# Antibody Fv variants against a plant glutaredoxin domain

The target was a glutaredoxin domain-containing protein from Pentapetalae. Its modelled binding site combined an aromatic C-terminal tail with neighbouring loops and part of a helix.

Target sequence: MDRVRELASKKAAVIFTKSSCYMCHSITQLFYELGASPAVHELDKDAYGREMEWALRSMGCNPSVPAVFIGGKFVGSSKDVISLHVDGSLKQMLMAAKAIWF

Starting Fv: VH: QVQLVQSGAEVKKPGASVKVSCKASGYNITKYGIHWVRQAPGQGLEWMGYILFEDGKTRYNEKFKGKATMTSDTSASTAYMELSSLRSDDTAVYYCARINRPRPTMLYWGQGTTVTVSS VL: DIVMTQSPSTLSASVGDRVTITCKASQSDYDDLAWYQQKPGKAPKLLISDTDKLQSGVPSRFSGSGSGTEFTLTISSLQPDDFATYFCQQHHDETITFGQGTKLEIK

This is the structural model for those sequences.
Amino acid sequence: MDRVRELASKKAAVIFTKSSCYMCHSITQLFYELGASPAVHELDKDAYGREMEWALRSMGCNPSVPAVFIGGKFVGSSKDVISLHVDGSLKQMLMAAKAIWF
Amino acid sequence: QVQLVQSGAEVKKPGASVKVSCKASGYNITKYGIHWVRQAPGQGLEWMGYILFEDGKTRYNEKFKGKATMTSDTSASTAYMELSSLRSDDTAVYYCARINRPRPTMLYWGQGTTVTVSS
Amino acid sequence: DIVMTQSPSTLSASVGDRVTITCKASQSDYDDLAWYQQKPGKAPKLLISDTDKLQSGVPSRFSGSGSGTEFTLTISSLQPDDFATYFCQQHHDETITFGQGTKLEIK
């Protein structure tokens, strides 16, 4: 969906969420702990939220939120992000995308 | 206790260069960069970029690439910013600053270094 | 590039007045705005981060609000110490951007 790709390209780290999603909050806090300041888009508060959710699912995001983009590139949902964090790749991706401020 | 102390004022002629220093203390300097901010007389603030102590990596505001060169000396806990080919419109106060993570908000500031470029 | 436009450029007010300074961003930035105070000859001082979070030691008469592209700094009852220049600040992935400043002068 054009809106998902447009929003995902505006910042080095972008997370699509829903207000009711507890894992969305956890992943967002992980980014803050790593020193990133991601753009957070709440689908349930966006007029095009249903279309965006379908677009995220069609890109392979399962569950559809949290959906994480780093450097404009789709990374995955919570399981993918946690896996990357455990092996150290998440921080490296964020640094390469200039998503972490020092 | 975080403290950033800058070198003193400089008066330079056009075409010269100047190197401003910023000595950091009171925190683990390897965890934060040193940011540089310019303020021309009577004007607003312009972010110039930052440098890391640990590996010397930099991020420049595109506007200042080619004009400013940032370096660091971790053993001296000091960051430097050099301006080349000075012109009168480089006359400004230059601040160093450290952010308050995760947001790049400048919580700690040096006292500023006035650079005056005049013939 | 994000452009930050403050209004007004100069504001004249009296002690005790309620004053409001506006900062408009050219692009939406997810409630991530900071406010600084600067007095002549001094470095800027961080007042507010994350749109509405007062820094330690900042008087409660200062408040911030806003979302999307429009943000405000409010001083509920102006004190003599508040006459200064105020700057808003946002960041983008590669740059930090300040507003052009609002000078708050005694009437």

Structures and outcomes alike came from computational prediction, and none was confirmed by experiment. Heavy- and light-chain residues carry the prefixes H: and L:, while target residues have none. Numbering is sequential along each chain rather than following an antibody scheme. Each mutant was made from, and compared with, the best design so far, called the incumbent.

## 1. H:R59E/H:P102I

In the starting design, H:Arg59 of CDR-H2 lay against Lys98 and Trp101 and hydrogen-bonded to the Ile100 backbone, while H:Pro102 of CDR-H3 rested on Tyr32 and Gly35. The mutant ranked far lower and could not be placed reliably on the target. Either the charge reversal or the loss of proline's rigidity could have been responsible.

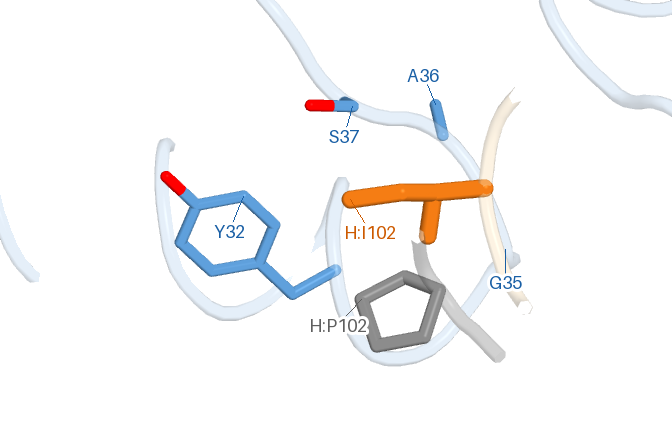
H:P102I is shown near Tyr32 and Gly35, with the old side chain gray, the new one orange and target residues blue. Throughout, dashed lines are the polar contacts of just the one model drawn; the description keeps to bonds found in a majority of the models.

## 2. H:P102N/L:I96V

The same proline was replaced along with L:Ile96, a CDR-L3 residue touching Trp101. This pair was predicted to be severely damaging, and no dependable pose emerged. Two setbacks sharing the loss of H:Pro102 suggested that its ring helped shape CDR-H3, although neither isolated it.

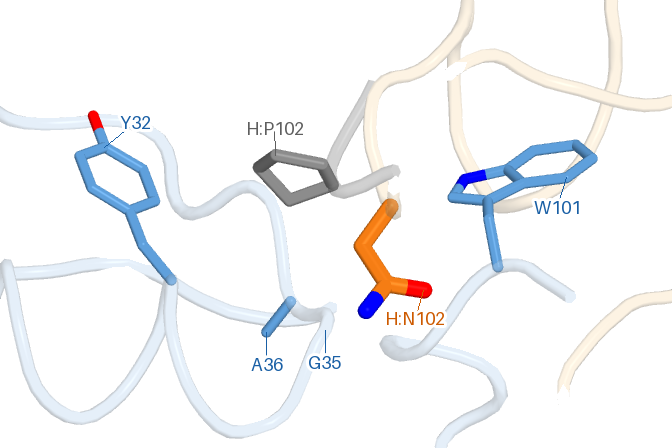
H:P102N is overlaid on the earlier pose beside Tyr32, Gly35 and Trp101.

## 3. H:K57N/L:D32I

H:Lys57 in CDR-H2 had no persistent target contact, and L:Asp32 in CDR-L1 hydrogen-bonded to Ser37. The mutant ranked higher and became the incumbent. H:Asn57 likewise had no stable partner, and L:Ile32 only grazed Ser37. The hydrogen bond thus appeared dispensable, but the contacts did not explain the gain.

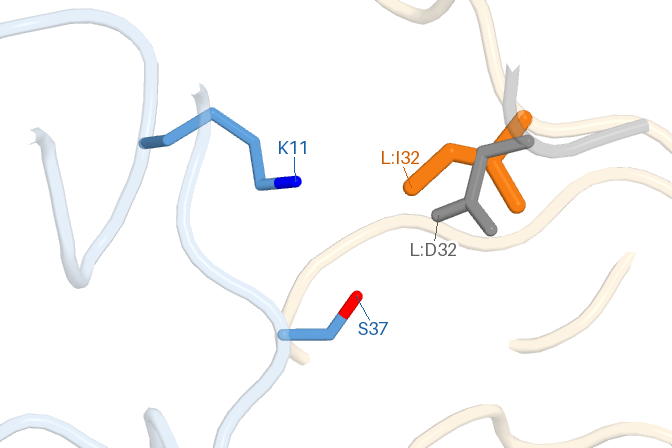
L:D32I is shown with Lys11 and Ser37.

## 4. H:R101L

In the incumbent, H:Arg101 of CDR-H3 hydrogen-bonded to the backbone of target Trp101. Leucine was predicted to be advantageous and was carried forward. It settled against Phe102, and H:Arg103 gained a bond to the Tyr32 backbone, although H:His35, H:Tyr50 and H:Pro102 each lost a packing contact. An uncharged side chain may have suited the aromatic tail better than arginine did.

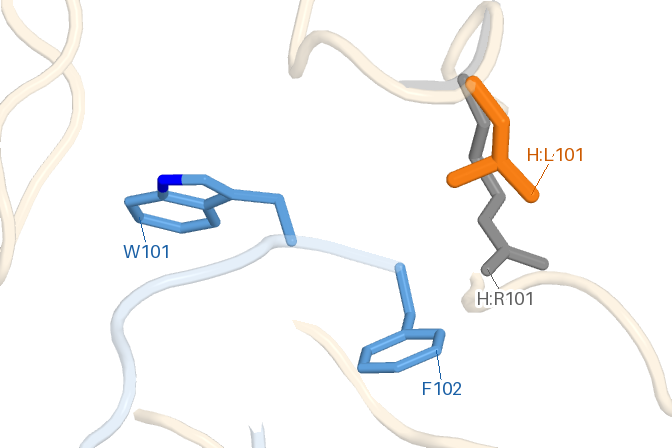
H:R101L appears beside Trp101 and Phe102, with the old binder overlaid on the new pose.

## 5. H:N28T/H:R59K/L:H92Y

H:Asn28 in CDR-H1 made no lasting contact, and L:His92 in CDR-L3 brushed Trp101. H:Arg59 lay against Lys98 and Trp101, now bonding to the Lys98 backbone. Together the swaps were predicted to bind worse. H:Lys59 kept the arginine's contacts, H:Thr28 remained free, and L:Tyr92 met Lys11 while L:Tyr30 lost it. The two tyrosines may have competed for Lys11, but no single swap could be blamed.

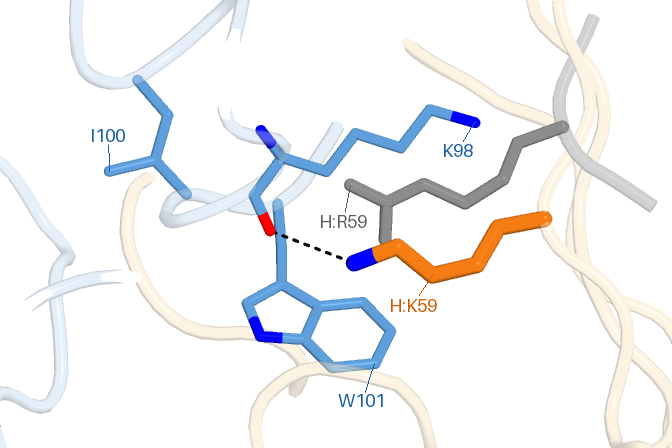
H:R59K is shown with Lys98, Ile100 and Trp101.

## 6. H:R103E/L:D29E

H:Arg103 in CDR-H3 hydrogen-bonded to the Tyr32 backbone, whereas L:Asp29 in CDR-L1 scarcely reached Lys11. The mutant ranked far below the incumbent, with no trustworthy pose. Glutamate's side chain cannot donate a hydrogen bond to a backbone carbonyl, which made the charge reversal a likelier cause than the conservative light-chain swap.

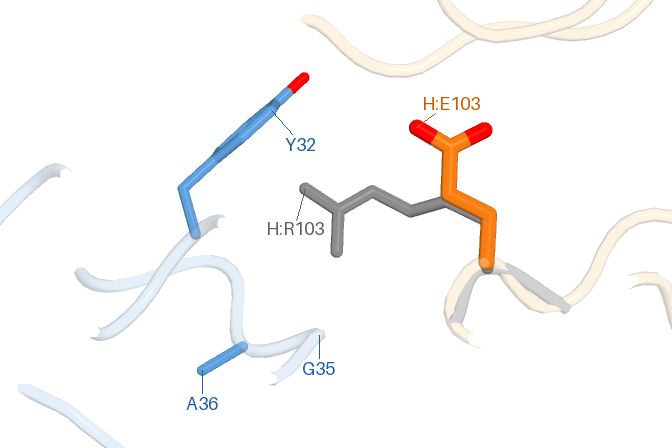
H:R103E is overlaid on the earlier pose near Tyr32, Gly35 and Ala36.

## 7. H:L52R/L:H91F

H:Leu52 in CDR-H2 leaned on Phe102, and L:His91 in CDR-L3 contacted Trp101 while hydrogen-bonding to Ser37. Predicted binding was much worse, and the complex could not be modelled with confidence. Both swaps carried a plausible cost: arginine put charge at a hydrophobic contact, and phenylalanine lacked histidine's hydrogen-bonding nitrogens.

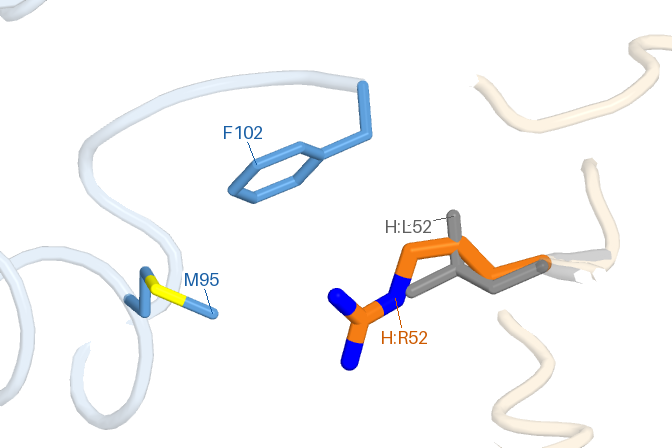
H:L52R is overlaid on the earlier pose next to Met95 and Phe102.

## 8. L:D29I

L:Asp29, in marginal contact with Lys11, was swapped alone. The mutant ranked lower. Isoleucine merely skimmed Tyr32, L:Tyr30 traded Lys11 for Thr28, and L:Asp93 lost its hold on Ala12, although the heavy chain regained some packing on the tail. The acidic residue may have helped orient the light chain toward the positively charged Lys11.

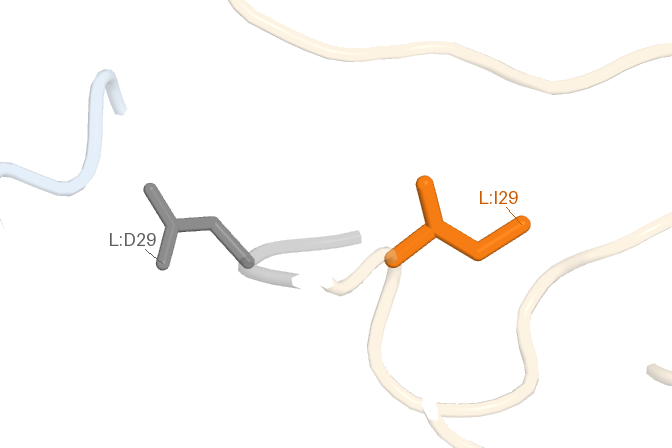
L:D29I is shown with the old binder overlaid on the new pose and no target residue near enough to draw.

## 9. L:D93M

L:Asp93 in CDR-L3 sat against Lys11 and Ala12 and hydrogen-bonded to the Ala12 backbone. Methionine was predicted to be highly damaging. It reached Ala12, Ala13, Ala36, Ser37 and Ala99, but the hydrogen bond disappeared and L:Tyr30 left Lys11. Broader nonpolar contact apparently could not replace a short, acidic side chain here.

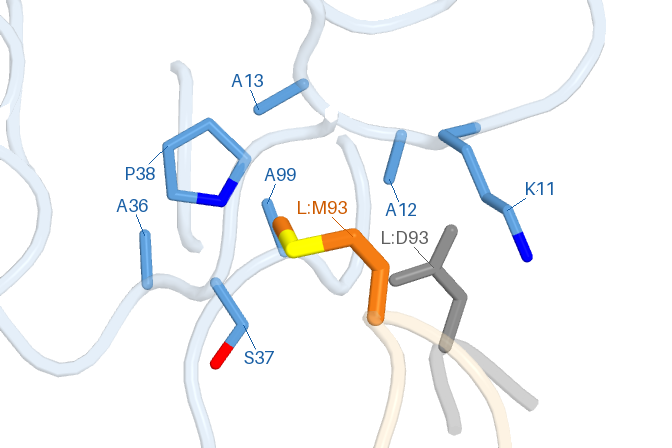
L:D93M is shown among Lys11, Ala12, Ala13, Ser37 and Ala99.

## 10. H:R59K

This swap isolated H:Arg59, which contacted Lys98 and Trp101 and bonded to the Lys98 backbone. With lysine, the design was predicted to bind worse. Only the Trp101 contact survived, unlike in mutant 5. Positive charge alone seemed insufficient, perhaps because arginine's flat guanidinium group offered more ways to stack and donate hydrogen bonds.

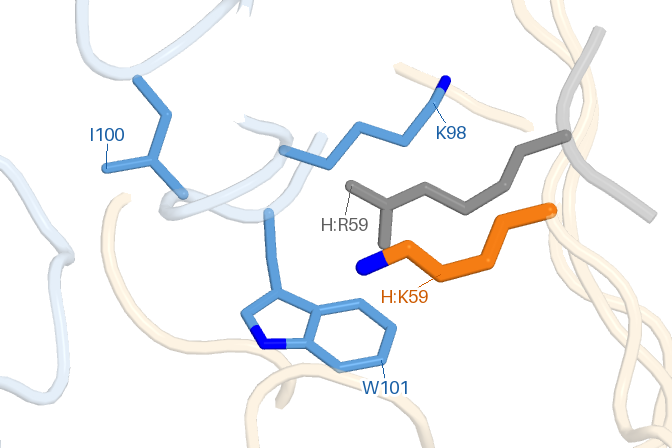
H:R59K appears beside Lys98, Ile100 and Trp101.

## 11. L:D93Q

Glutamine replaced L:Asp93, the partner of Lys11 and Ala12. The mutant ranked far lower. L:Gln93 touched Lys11 and Ala39 and made a main-chain bond with Ser37, but no longer engaged Ala12, while L:Tyr30 shifted from Lys11 to Thr28 and Tyr32. Glutamine and methionine are both longer than aspartate and neutral, so length, charge or both probably mattered.

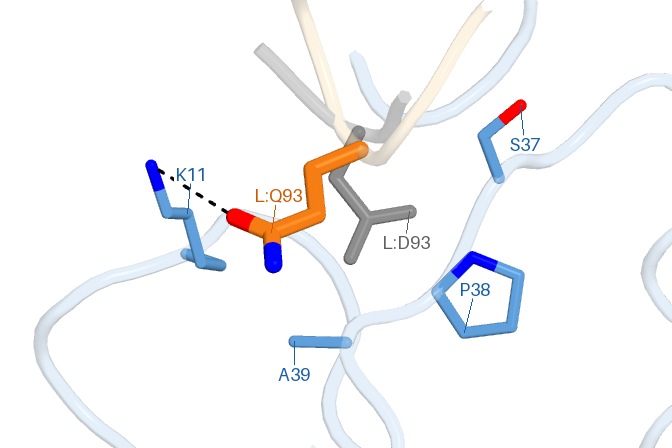
L:D93Q appears near Lys11, Ser37 and Ala39, with the old binder overlaid on the new pose.

## 12. H:R59K/L:H91T

Both original residues flanked Trp101, with H:Arg59 also bonding to the Lys98 backbone and L:His91 to Ser37. The combination was predicted to be strongly damaging and yielded no reliable pose. The drop exceeded that of H:R59K alone, implicating L:H91T. Threonine was probably too short to bridge Ser37 and Trp101.

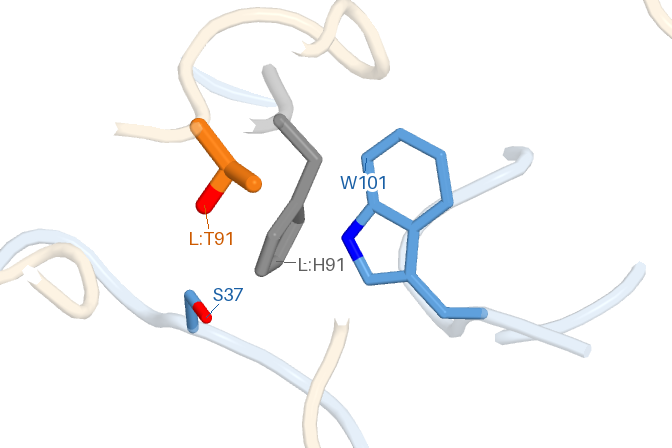
L:H91T is shown with Ser37 and Trp101.

## 13. H:K31D/H:R59K/L:Y30S

H:Lys31 in CDR-H1 lightly touched Phe102, H:Arg59 held Lys98 and Trp101, and L:Tyr30 in CDR-L1 rested on Lys11. This mutant ranked lower than the incumbent. H:Asp31 had no consistent contact, H:Lys59 kept only Trp101, and L:Ser30 just reached Ser37, while L:Asp29 gained a salt bridge to Lys11. The outcome resembled that of H:R59K alone, leaving the effects of the other swaps unresolved.

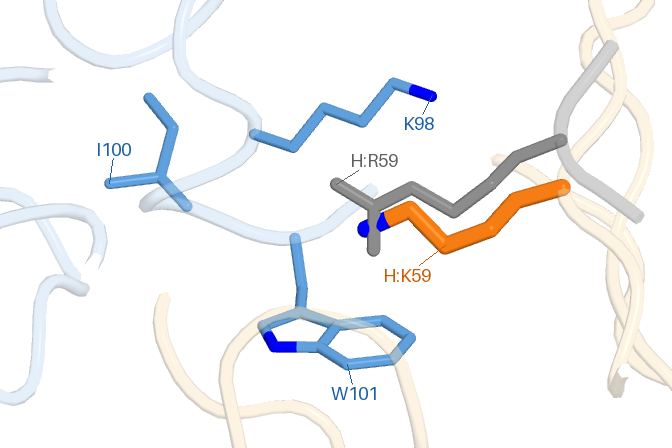
H:R59K is drawn alongside Lys98, Ile100 and Trp101.

## 14. H:I99R

H:Ile99 in CDR-H3 nestled against both Trp101 and Phe102. The arginine mutant was predicted to bind far worse. It still touched both residues, but H:Arg59 lost Trp101, H:Pro102 moved from Gly35 to Tyr32, and H:Arg103 lost its backbone bond. Although H:His35 and H:Tyr50 regained packing, a long, charged side chain probably fitted poorly in this hydrophobic cluster.

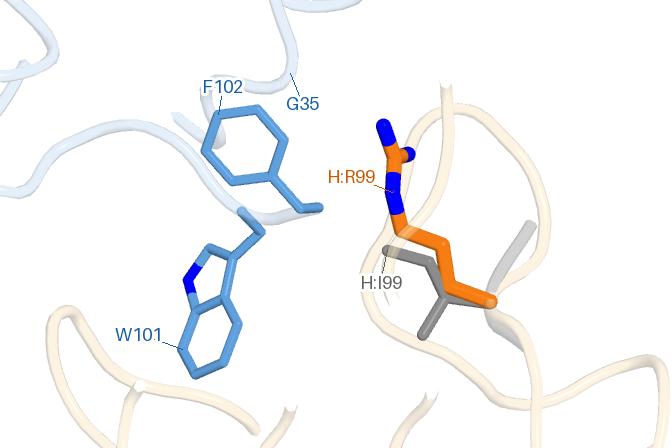
H:I99R appears near Gly35, Trp101 and Phe102, with the old binder overlaid on the new pose.

## 15. H:L101Q/L:T95V/L:I96V

H:Leu101 lay against Phe102; in CDR-L3, L:Thr95 grazed Trp101 and L:Ile96 contacted it more fully. The triple swap ranked higher and replaced the incumbent. H:Gln101 only brushed the tail, while the valines kept their predecessors' contacts.

H:His35 regained Trp101, H:Tyr50 regained Phe102 and H:Leu52 reached Lys98. In exchange, H:Pro102 left Gly35, L:Tyr30 left Lys11 and L:Asp93 lost its bond to Ala12. The tail may have seated better, but similar packing gains had appeared in lower-ranked mutants, and no individual swap could be credited.

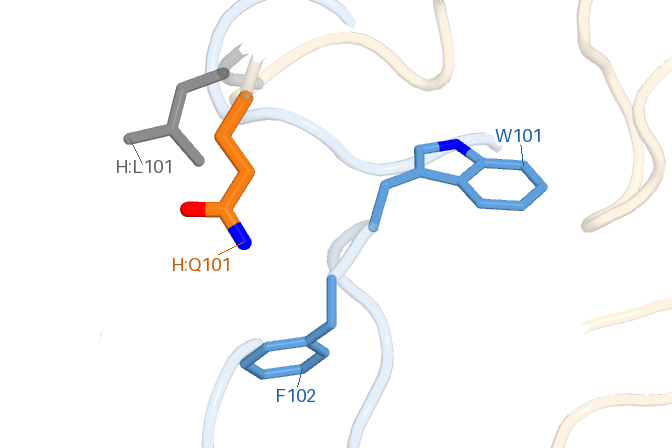
H:L101Q is shown with Trp101 and Phe102.

## 16. H:Y50V/H:R59G

In CDR-H2 of the new incumbent, H:Tyr50 touched Trp101 and Phe102 and bonded to the Ile100 backbone. H:Arg59 touched Trp101 and bonded to the backbones of Lys98 and Ile100. Shortening both was predicted to be very damaging, and no credible pose remained. Valine and glycine probably removed one wall of the tail's pocket, together with its hydrogen bonds.

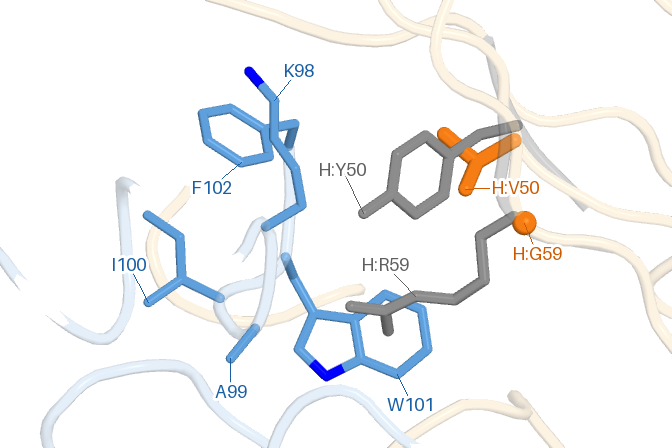
H:Y50V/H:R59G is overlaid on the earlier pose along Lys98 to Phe102.

## The resulting design and the target's preferences

Mutant 15 was the best overall and ranked far higher than the start, from which it differed by H:K57N/H:R101Q/L:D32I/L:T95V/L:I96V. Its interface was predicted with confidence.

Final Fv: VH: QVQLVQSGAEVKKPGASVKVSCKASGYNITKYGIHWVRQAPGQGLEWMGYILFEDGNTRYNEKFKGKATMTSDTSASTAYMELSSLRSDDTAVYYCARINQPRPTMLYWGQGTTVTVSS VL: DIVMTQSPSTLSASVGDRVTITCKASQSDYDILAWYQQKPGKAPKLLISDTDKLQSGVPSRFSGSGSGTEFTLTISSLQPDDFATYFCQQHHDEVVTFGQGTKLEIK

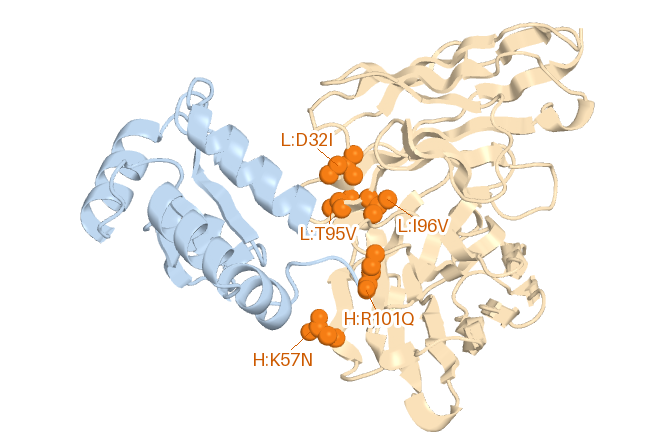
The whole final complex is shown with the target pale blue, the binder pale orange and side chains that differ from the start as orange spheres.

The predictions favored an aromatic and aliphatic pocket around the target's tail. H:His35, H:Trp47, H:Tyr50, H:Ile99, H:Pro104, L:His91 and L:Val96 surrounded Trp101, while H:Tyr50, H:Leu52 and H:Ile99 met Phe102. Hydrogen bonds to the tail's backbone complemented this packing, with arginine preferred even over lysine at H:59. Nearby, H:Asp55 formed a salt bridge with Lys98.

Beyond the tail, the predictions favored aspartate at L:29 and especially at L:93, which ended in a salt bridge with Lys11. Evidence from combined swaps also supported keeping L:His91 to bridge Ser37 and Trp101, proline at H:102, and H:Arg103, which finally engaged the Tyr32 backbone and Glu33. Uncharged residues at H:57, H:101 and L:32 accompanied the gains, though only H:101 was tested alone.

The changes to avoid, by these predictions, were placing charge in the hydrophobic pocket, reversing the charge of the backbone-binding H:Arg59 or H:Arg103, shrinking the CDR-H2 wall, and replacing L:Asp93 with a longer, neutral residue. Touching more of the target did not by itself raise a design's rank.